Editing a nanobody against a cold shock domain

The binder covers a patch of β-strands on the target, where exposed phenylalanine rings are bordered by polar and positively charged side chains, many on loops. The target is a cold shock domain-containing protein from Piscirickettsiaceae, possibly one domain of it, and the binder is a nanobody. Every complex described here is modeled, and every binding outcome is a prediction drawn from those models.

Target sequence: MKNMKFQGKVLNWNDEKGFGFVEPNGGGKRAFVHIKAFKPRSRRPVNGEIIVYELVQDNNNRYKAENIQFARDARHLKKRSQAKKRQSLG

Starting nanobody: QVQLQESGGGLVQPGGSLRLSCAASGTTLKNKYLGWYRQAPGKERELVASIYPDGATQYAESVEGRFTISRDNVKNTLYLQMNSLKPEDTAMYYCRDEIDDSWGQGTQVTVSS

Modelled complex:
Amino acid sequence: MKNMKFQGKVLNWNDEKGFGFVEPNGGGKRAFVHIKAFKPRSRRPVNGEIIVYELVQDNNNRYKAENIQFARDARHLKKRSQAKKRQSLG
Amino acid sequence: QVQLQESGGGLVQPGGSLRLSCAASGTTLKNKYLGWYRQAPGKERELVASIYPDGATQYAESVEGRFTISRDNVKNTLYLQMNSLKPEDTAMYYCRDEIDDSWGQGTQVTVSS
Repeated sequence: MKNMKFQGKVLNWNDEKGFGFVEPNGGGKRAFVHIKAFKPRSRRPVNGEIIVYELVQDNNNRYKAENIQFARDARHLKKRSQAKKRQSLG
Repeated sequence: QVQLQESGGGLVQPGGSLRLSCAASGTTLKNKYLGWYRQAPGKERELVASIYPDGATQYAESVEGRFTISRDNVKNTLYLQMNSLKPEDTAMYYCRDEIDDSWGQGTQVTVSS
């Protein structure tokens, strides 16, 4: 698998067992999500929340998400980087 | 003891159909994340189809449109309906409980003239 980034919506989150799934935006393979794959883990996932992740396959070719971040956190970091570039030009 | 037992394999002509069954004992299949896998001689085991707790399904590209995974909660059995079979579908087929990592012993499917 290539090291591509995907976005998708958390669904069927089981808070007691710490797992659920992600439905990718725009189609593609649904993947297994484990709480331990979140980096950093700042809060509990909820159904409907958008995450950014890498799609990988395990030893039996099951799809799972790795290196997961909440999309709002990733968007925040991107906005700060763009603001710095605009200031340096000014 | 949790046990998964596949059945329904056999010899079939190209273009034919088979329905595989995976009967579970010692656990319930309701609302589980389950899959069918296959392994041809000399090849790695590959995911064929998945069924999620919410009933959604997902398929490998090689079988999409020909195979259907389904679950009967009353009979506690997972199924794989295989239509329009091709020689390249020849393999040992396994069911799996994806969370508990439980596998059946497999059922052979052979597609040949």

Residues are numbered sequentially along each chain, without an antibody numbering scheme. Each trial edits the working design, the best so far, and is compared with it.

Trial 1. What happens with Pro53→Val in the binder's CDR2 loop? Result: The edit is expected to hurt badly. Pro53 rests against the target's Phe21, whereas the valine variant finds no reliable pose. Both side chains are small and nonpolar, so proline's restraint on the backbone may be what matters.

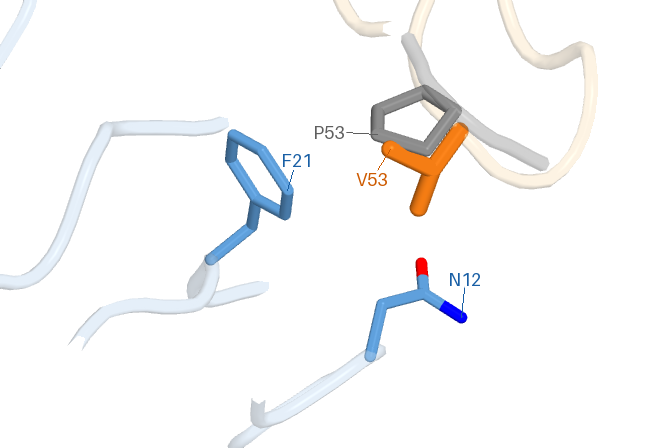
Pro53→Val near the target's Asn12 and Phe21, with the old side chain gray, the new one orange and target residues blue. In every panel, a dashed line is a polar contact in that particular model; some don't hold up in repeat predictions, and the text doesn't count them.

Trial 2. How does Pro53→Val fare alongside Tyr59→Phe, also in CDR2? Result: Again, the edits are expected to hurt greatly. Tyr59 hydrogen-bonds to the target's Lys29 through its backbone, which phenylalanine could also do, yet the placement becomes uncertain. Valine alone already does comparable damage, so little is learned about Phe59.

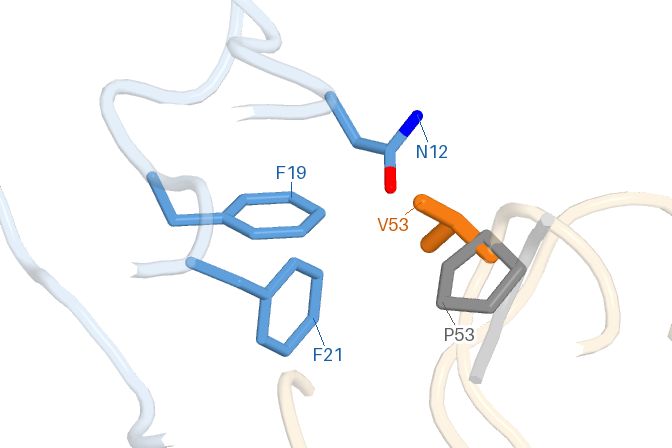
Pro53→Val near the target's Asn12, Phe19 and Phe21.

Trial 3. What about Tyr33→Leu in CDR1 with Gln58→Met in CDR2? Result: This pair is expected to hurt severely. Tyr33 lies against the target's Phe21, Phe32 and Arg62, while Gln58 touches Lys29 and Arg30 and hydrogen-bonds to the Arg30 backbone. The variant has no dependable pose. Losing either the broad ring or the polar amide could be responsible.

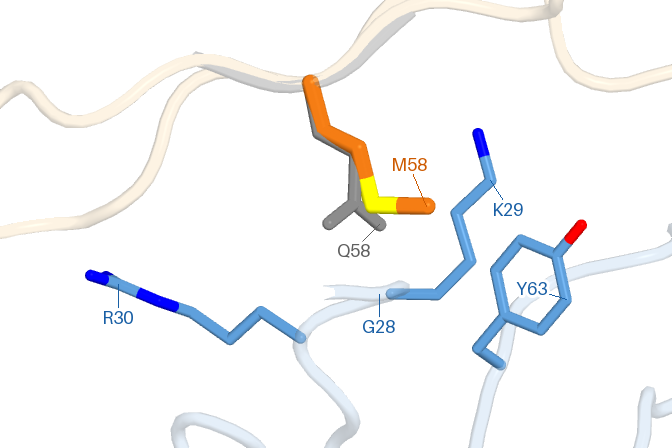
Gln58→Met, overlaid on the earlier pose, beside the target's Lys29, Arg30 and Tyr63.

Trial 4. What do Glu98→Asp and Ile99→Leu do in CDR3? Result: They are expected to hurt. Glu98 only grazes the target's Arg62, and Ile99 nestles against Phe19 and Phe32. The edits preserve charge and hydrophobicity, but the pose becomes unclear, perhaps because reach and branching change.

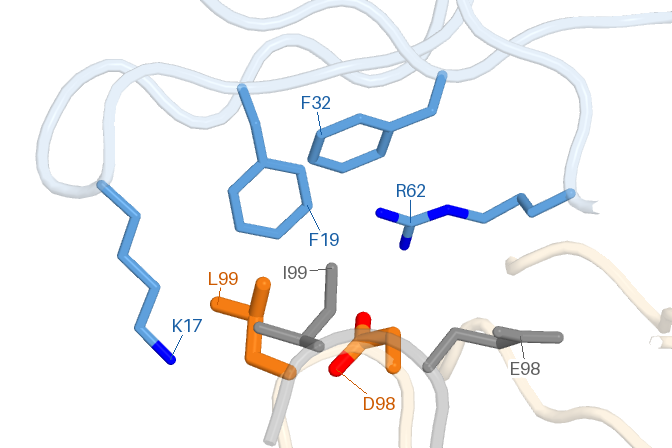
Glu98→Asp and Ile99→Leu near the target's Phe19, Phe32 and Arg62.

Trial 5. How does the binder respond to Pro53→Ile and Gln58→Tyr? Result: Expect these edits to hurt substantially. The proline on the target's Phe21 and the glutamine bonded to its Arg30 backbone both give way to bulkier residues, and no convincing pose emerges. Altered loop shape or a lost hydrogen bond could explain it.

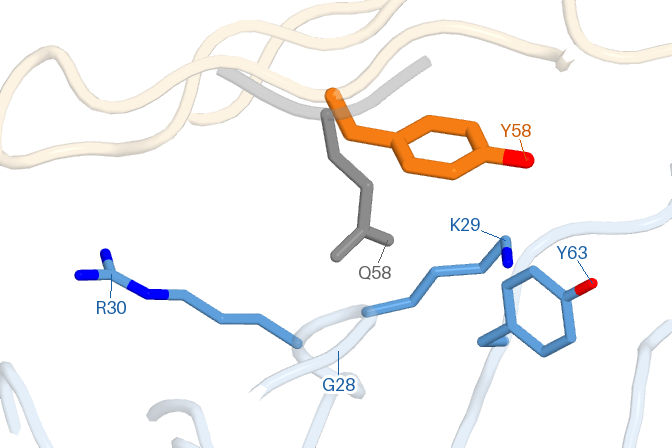
Gln58→Tyr beside the target's Lys29, Arg30 and Tyr63.

Trial 6. What follows from Tyr52→Leu and Pro53→Leu in CDR2? Result: Together they are expected to hurt. Both original residues meet the target's Phe21, and Tyr52 also lies along Arg30. With two leucines the model cannot settle on a placement, suggesting that hydrophobicity alone does not replace these rings.

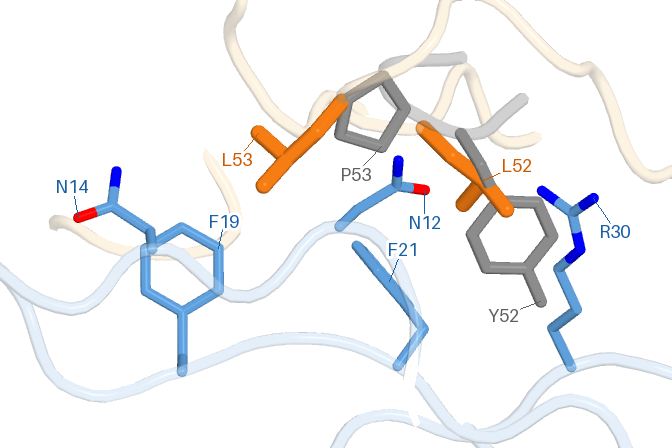
Tyr52→Leu and Pro53→Leu near the target's Asn12, Phe21 and Arg30.

Trial 7. Where do Asp54→Glu and Gln58→Gly take CDR2? Result: The combination is expected to hurt a great deal. Asp54 touches the target's Asn12 and forms a salt bridge with Arg30, whose backbone Gln58 holds. No trustworthy pose remains. Glutamate may place the charge too far out, while glycine removes the hydrogen-bonding side chain altogether.

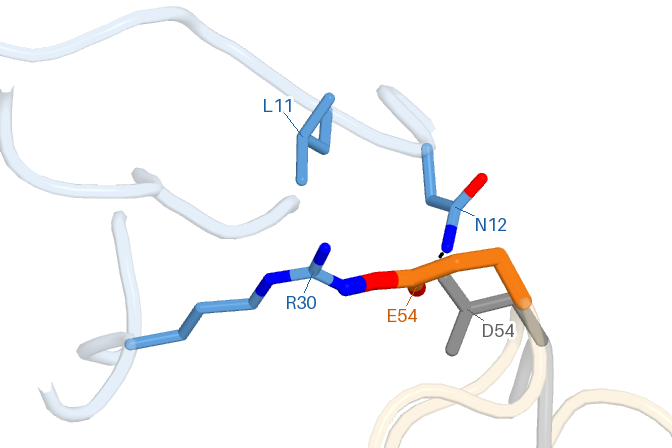
Asp54→Glu beside the target's Leu11, Asn12 and Arg30.

Trial 8. What about Asp54→Ile in CDR2 with Ile99→Phe in CDR3? Result: These edits are expected to hurt sharply. Isoleucine cannot form the salt bridge with the target's Arg30, and phenylalanine adds bulk where Ile99 meets Phe19 and Phe32. The resulting pose is unreliable, and the two effects cannot be separated.

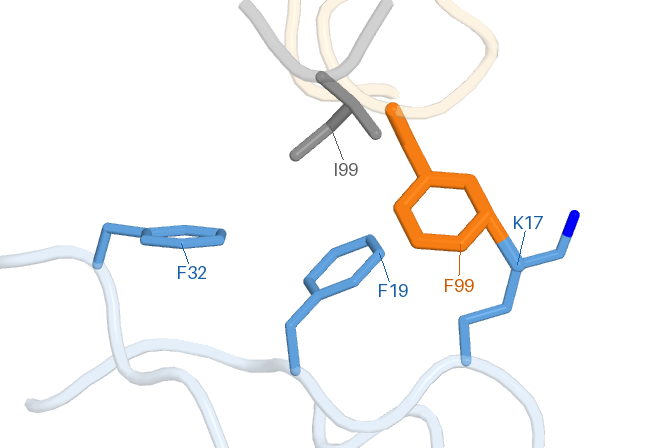
Ile99→Phe near the target's Lys17, Phe19 and Phe32.

Trial 9. What happens when CDR3 receives Asp97→Ser and Asp100→Tyr? Result: The pair is expected to help, and both edits enter the working design. Neither position touches the target consistently, before or after. Elsewhere, the binder's Arg45 gains a backbone hydrogen bond to the target's Asn60, and its Glu64 forms a salt bridge with Lys29. Pro53 moves from the target's Phe21 to Asn12, while Tyr33 loses Phe32 and Asp54 loses Asn12. Removing two acids may let the binder settle differently, but neither edit can be credited alone.

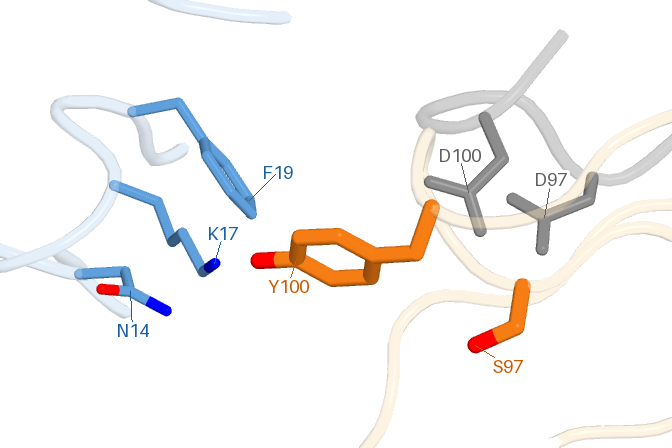
Asp97→Ser and Asp100→Tyr, with the target's Asn14, Lys17 and Phe19.

Trial 10. How does Tyr52→Ile fare by itself? Result: It is expected to hurt heavily. Tyr52 spans the target's Phe21 and Arg30, but the isoleucine variant lacks a clear pose. A flat ring probably fits between an aromatic group and an arginine better than a branched chain does.

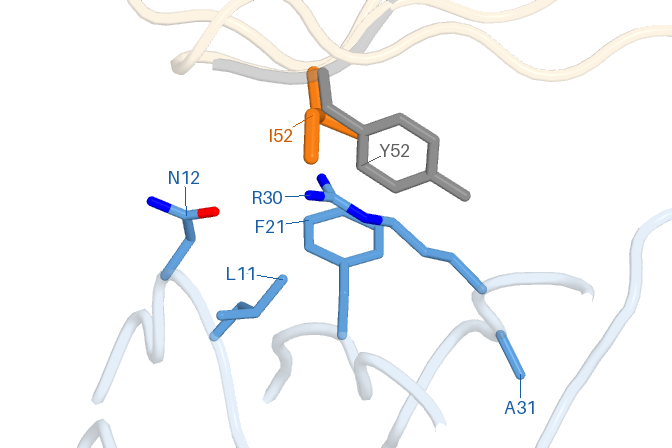
Tyr52→Ile, overlaid on the earlier pose, near the target's Phe21 and Arg30.

Trial 11. And what of Tyr52→Gln? Result: This too is expected to hurt greatly. Glutamine offers hydrogen bonding but no ring to lay against the target's Phe21 and Arg30, and the placement is again uncertain. Polar and aliphatic replacements both fall short, which points to the aromatic face.

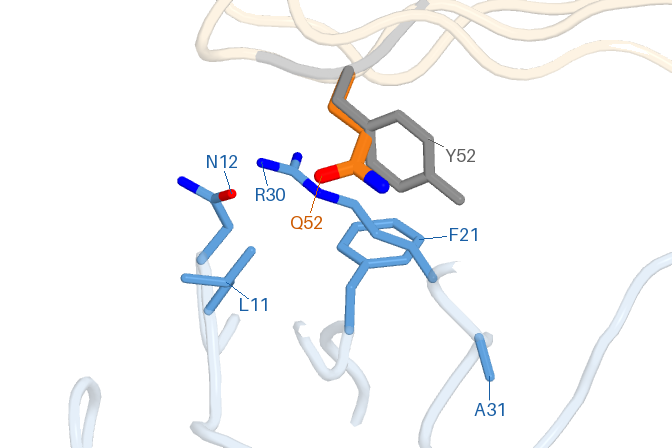
Tyr52→Gln, overlaid on the earlier pose, near the target's Phe21 and Arg30.

Trial 12. What comes of Pro53→Asn with Asp54→Glu? Result: The edits are expected to hurt badly. In the working design, Pro53 touches the target's Asn12 and Asp54 pairs with Arg30; the variant yields no firm pose. A looser backbone or a longer acid could upset this turn, even with its charge preserved.

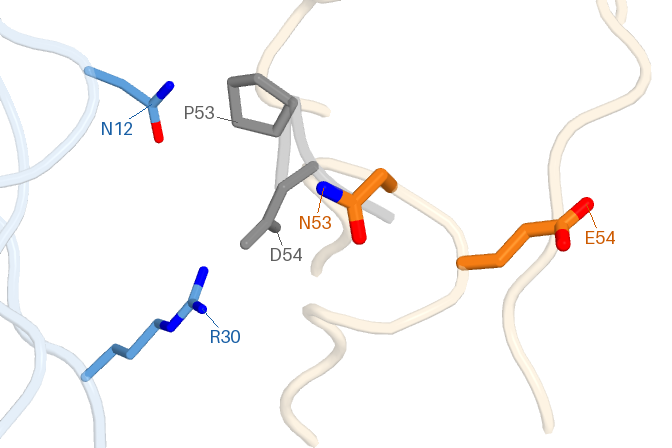
Pro53→Asn and Asp54→Glu, overlaid on the earlier pose, beside the target's Asn12 and Arg30.

Trial 13. What does Arg96→Gln do at the base of CDR3? Result: The edit is expected to help and is carried forward. Neither side chain makes a lasting target contact here, but Arg96 sits near the target's Arg62 in the starting design, so removing its charge may ease repulsion. The binder's Arg45 exchanges its backbone hydrogen bond to the target's Asn60 for a side-chain one, and Glu46 meets Asn61. The gain comes although the binder's Glu64 loses its salt bridge and its Lys32 approaches the target's like-charged Lys17.

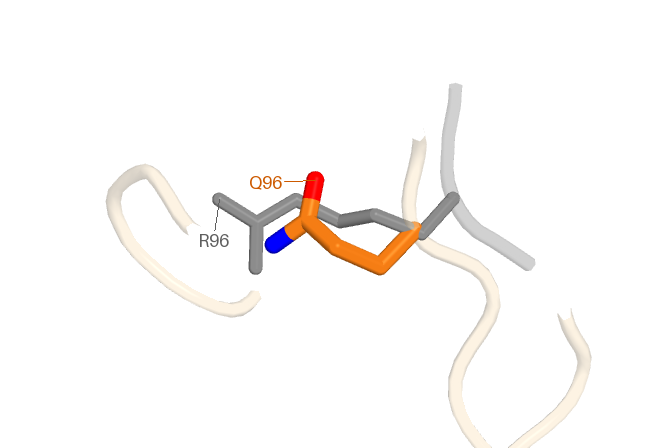
Arg96→Gln, with no target residue close enough to be drawn.

Trial 14. How does the working design take Ile99→Arg? Result: Expect it to hurt severely. Ile99 by now has no persistent target contact, yet the arginine variant cannot be placed reliably. The contacts do not explain this.

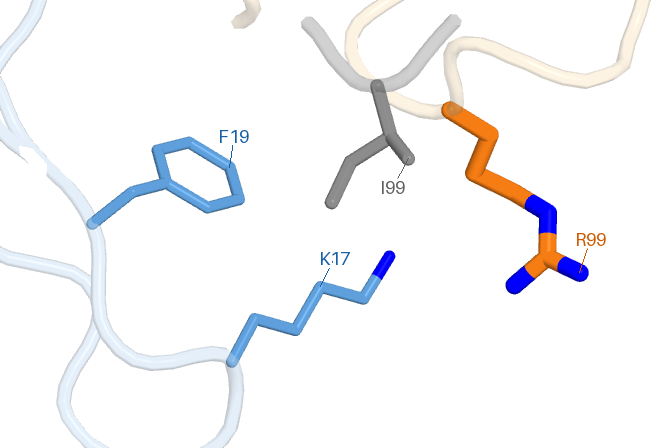
Ile99→Arg, overlaid on the earlier pose, near the target's Lys17 and Phe19.

Trial 15. What is the effect of Tyr100→Met in CDR3? Result: It is expected to hurt a great deal. In the current working design, Tyr100 hydrogen-bonds to the target's Asp58 and Arg62 and lies against both, as well as Asn60. Methionine keeps none of these contacts. The binder's Arg45 also loses Asn60, Pro53 loses a regained contact with Phe21, and Lys32 moves away from Lys17. Tyrosine's ring and hydroxyl seem to anchor this polar edge.

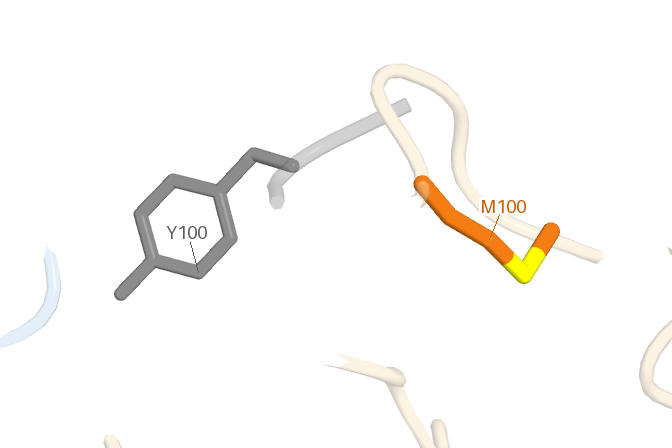
Tyr100→Met, with the previous binder overlaid on the new pose and no target residue close enough to be drawn.

Trial 16. What happens when Tyr52→Phe accompanies Ile99→Arg? Result: Together they are expected to help, and both join the working design. Phe52 retains the contacts with the target's Phe21 and Arg30, so the hydroxyl appears dispensable. Arg99, like Ile99, stays clear of steady contact. Since Ile99→Arg alone is expected to hurt, Phe52 makes the difference in this setting, although it is never tried alone and the contacts do not reveal why.

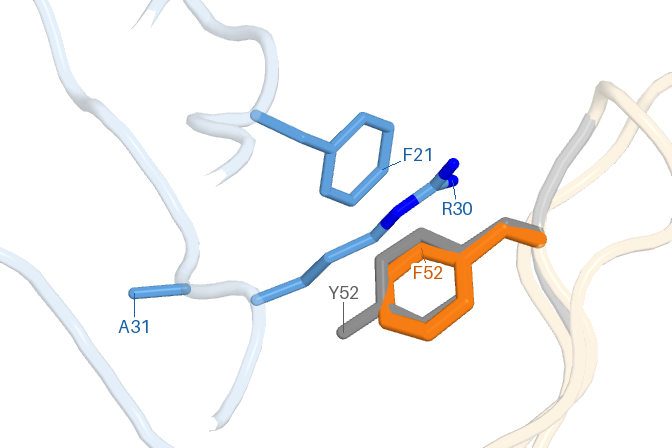
Tyr52→Phe beside the target's Phe21, Arg30 and Ala31.

The best design overall carries Tyr52→Phe, Arg96→Gln, Asp97→Ser, Ile99→Arg and Asp100→Tyr. It is predicted to bind far better than the starting nanobody, with a well-defined modeled interface.

Final sequence: QVQLQESGGGLVQPGGSLRLSCAASGTTLKNKYLGWYRQAPGKERELVASIFPDGATQYAESVEGRFTISRDNVKNTLYLQMNSLKPEDTAMYYCQSERYDSWGQGTQVTVSS

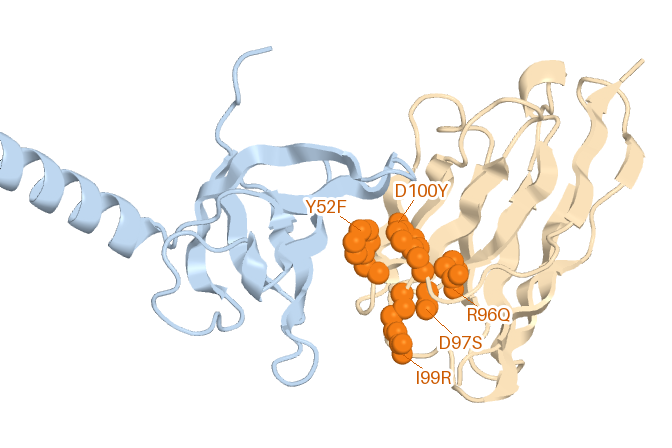
The whole final complex, with the target pale blue, the binder pale orange and side chains that differ from the start shown as orange spheres.

What does this target want from a binder? The predictions favor rings over its exposed phenylalanines: the binder's Tyr33 against Phe21, Phe32 and Arg62, an aromatic residue at 52 against Phe21 and Arg30, and Pro53 against Asn12 and Phe21. Along the target's Lys29 and Arg30, they favor keeping the short acid Asp54, the Gln58 amide and the backbone bond from Tyr59, though positions 33, 54, 58 and 59 are only edited in pairs.

In CDR3, the predictions favor tyrosine at 100 to engage the target's Asp58, Asn60 and Arg62, and neutral glutamine at 96. Glu98 lies against Phe19 and Phe32 and bonds to Arg62 through its backbone. The binder's framework residues Tyr37, Arg45, Glu46 and Leu47 complete the interface around the target's Asn60 to Arg62.

The changes to avoid, on these predictions, are removing the ring at 52, replacing Pro53, disturbing the partners of the target's Arg30, exchanging Tyr100 for methionine, and introducing Arg99 without Phe52.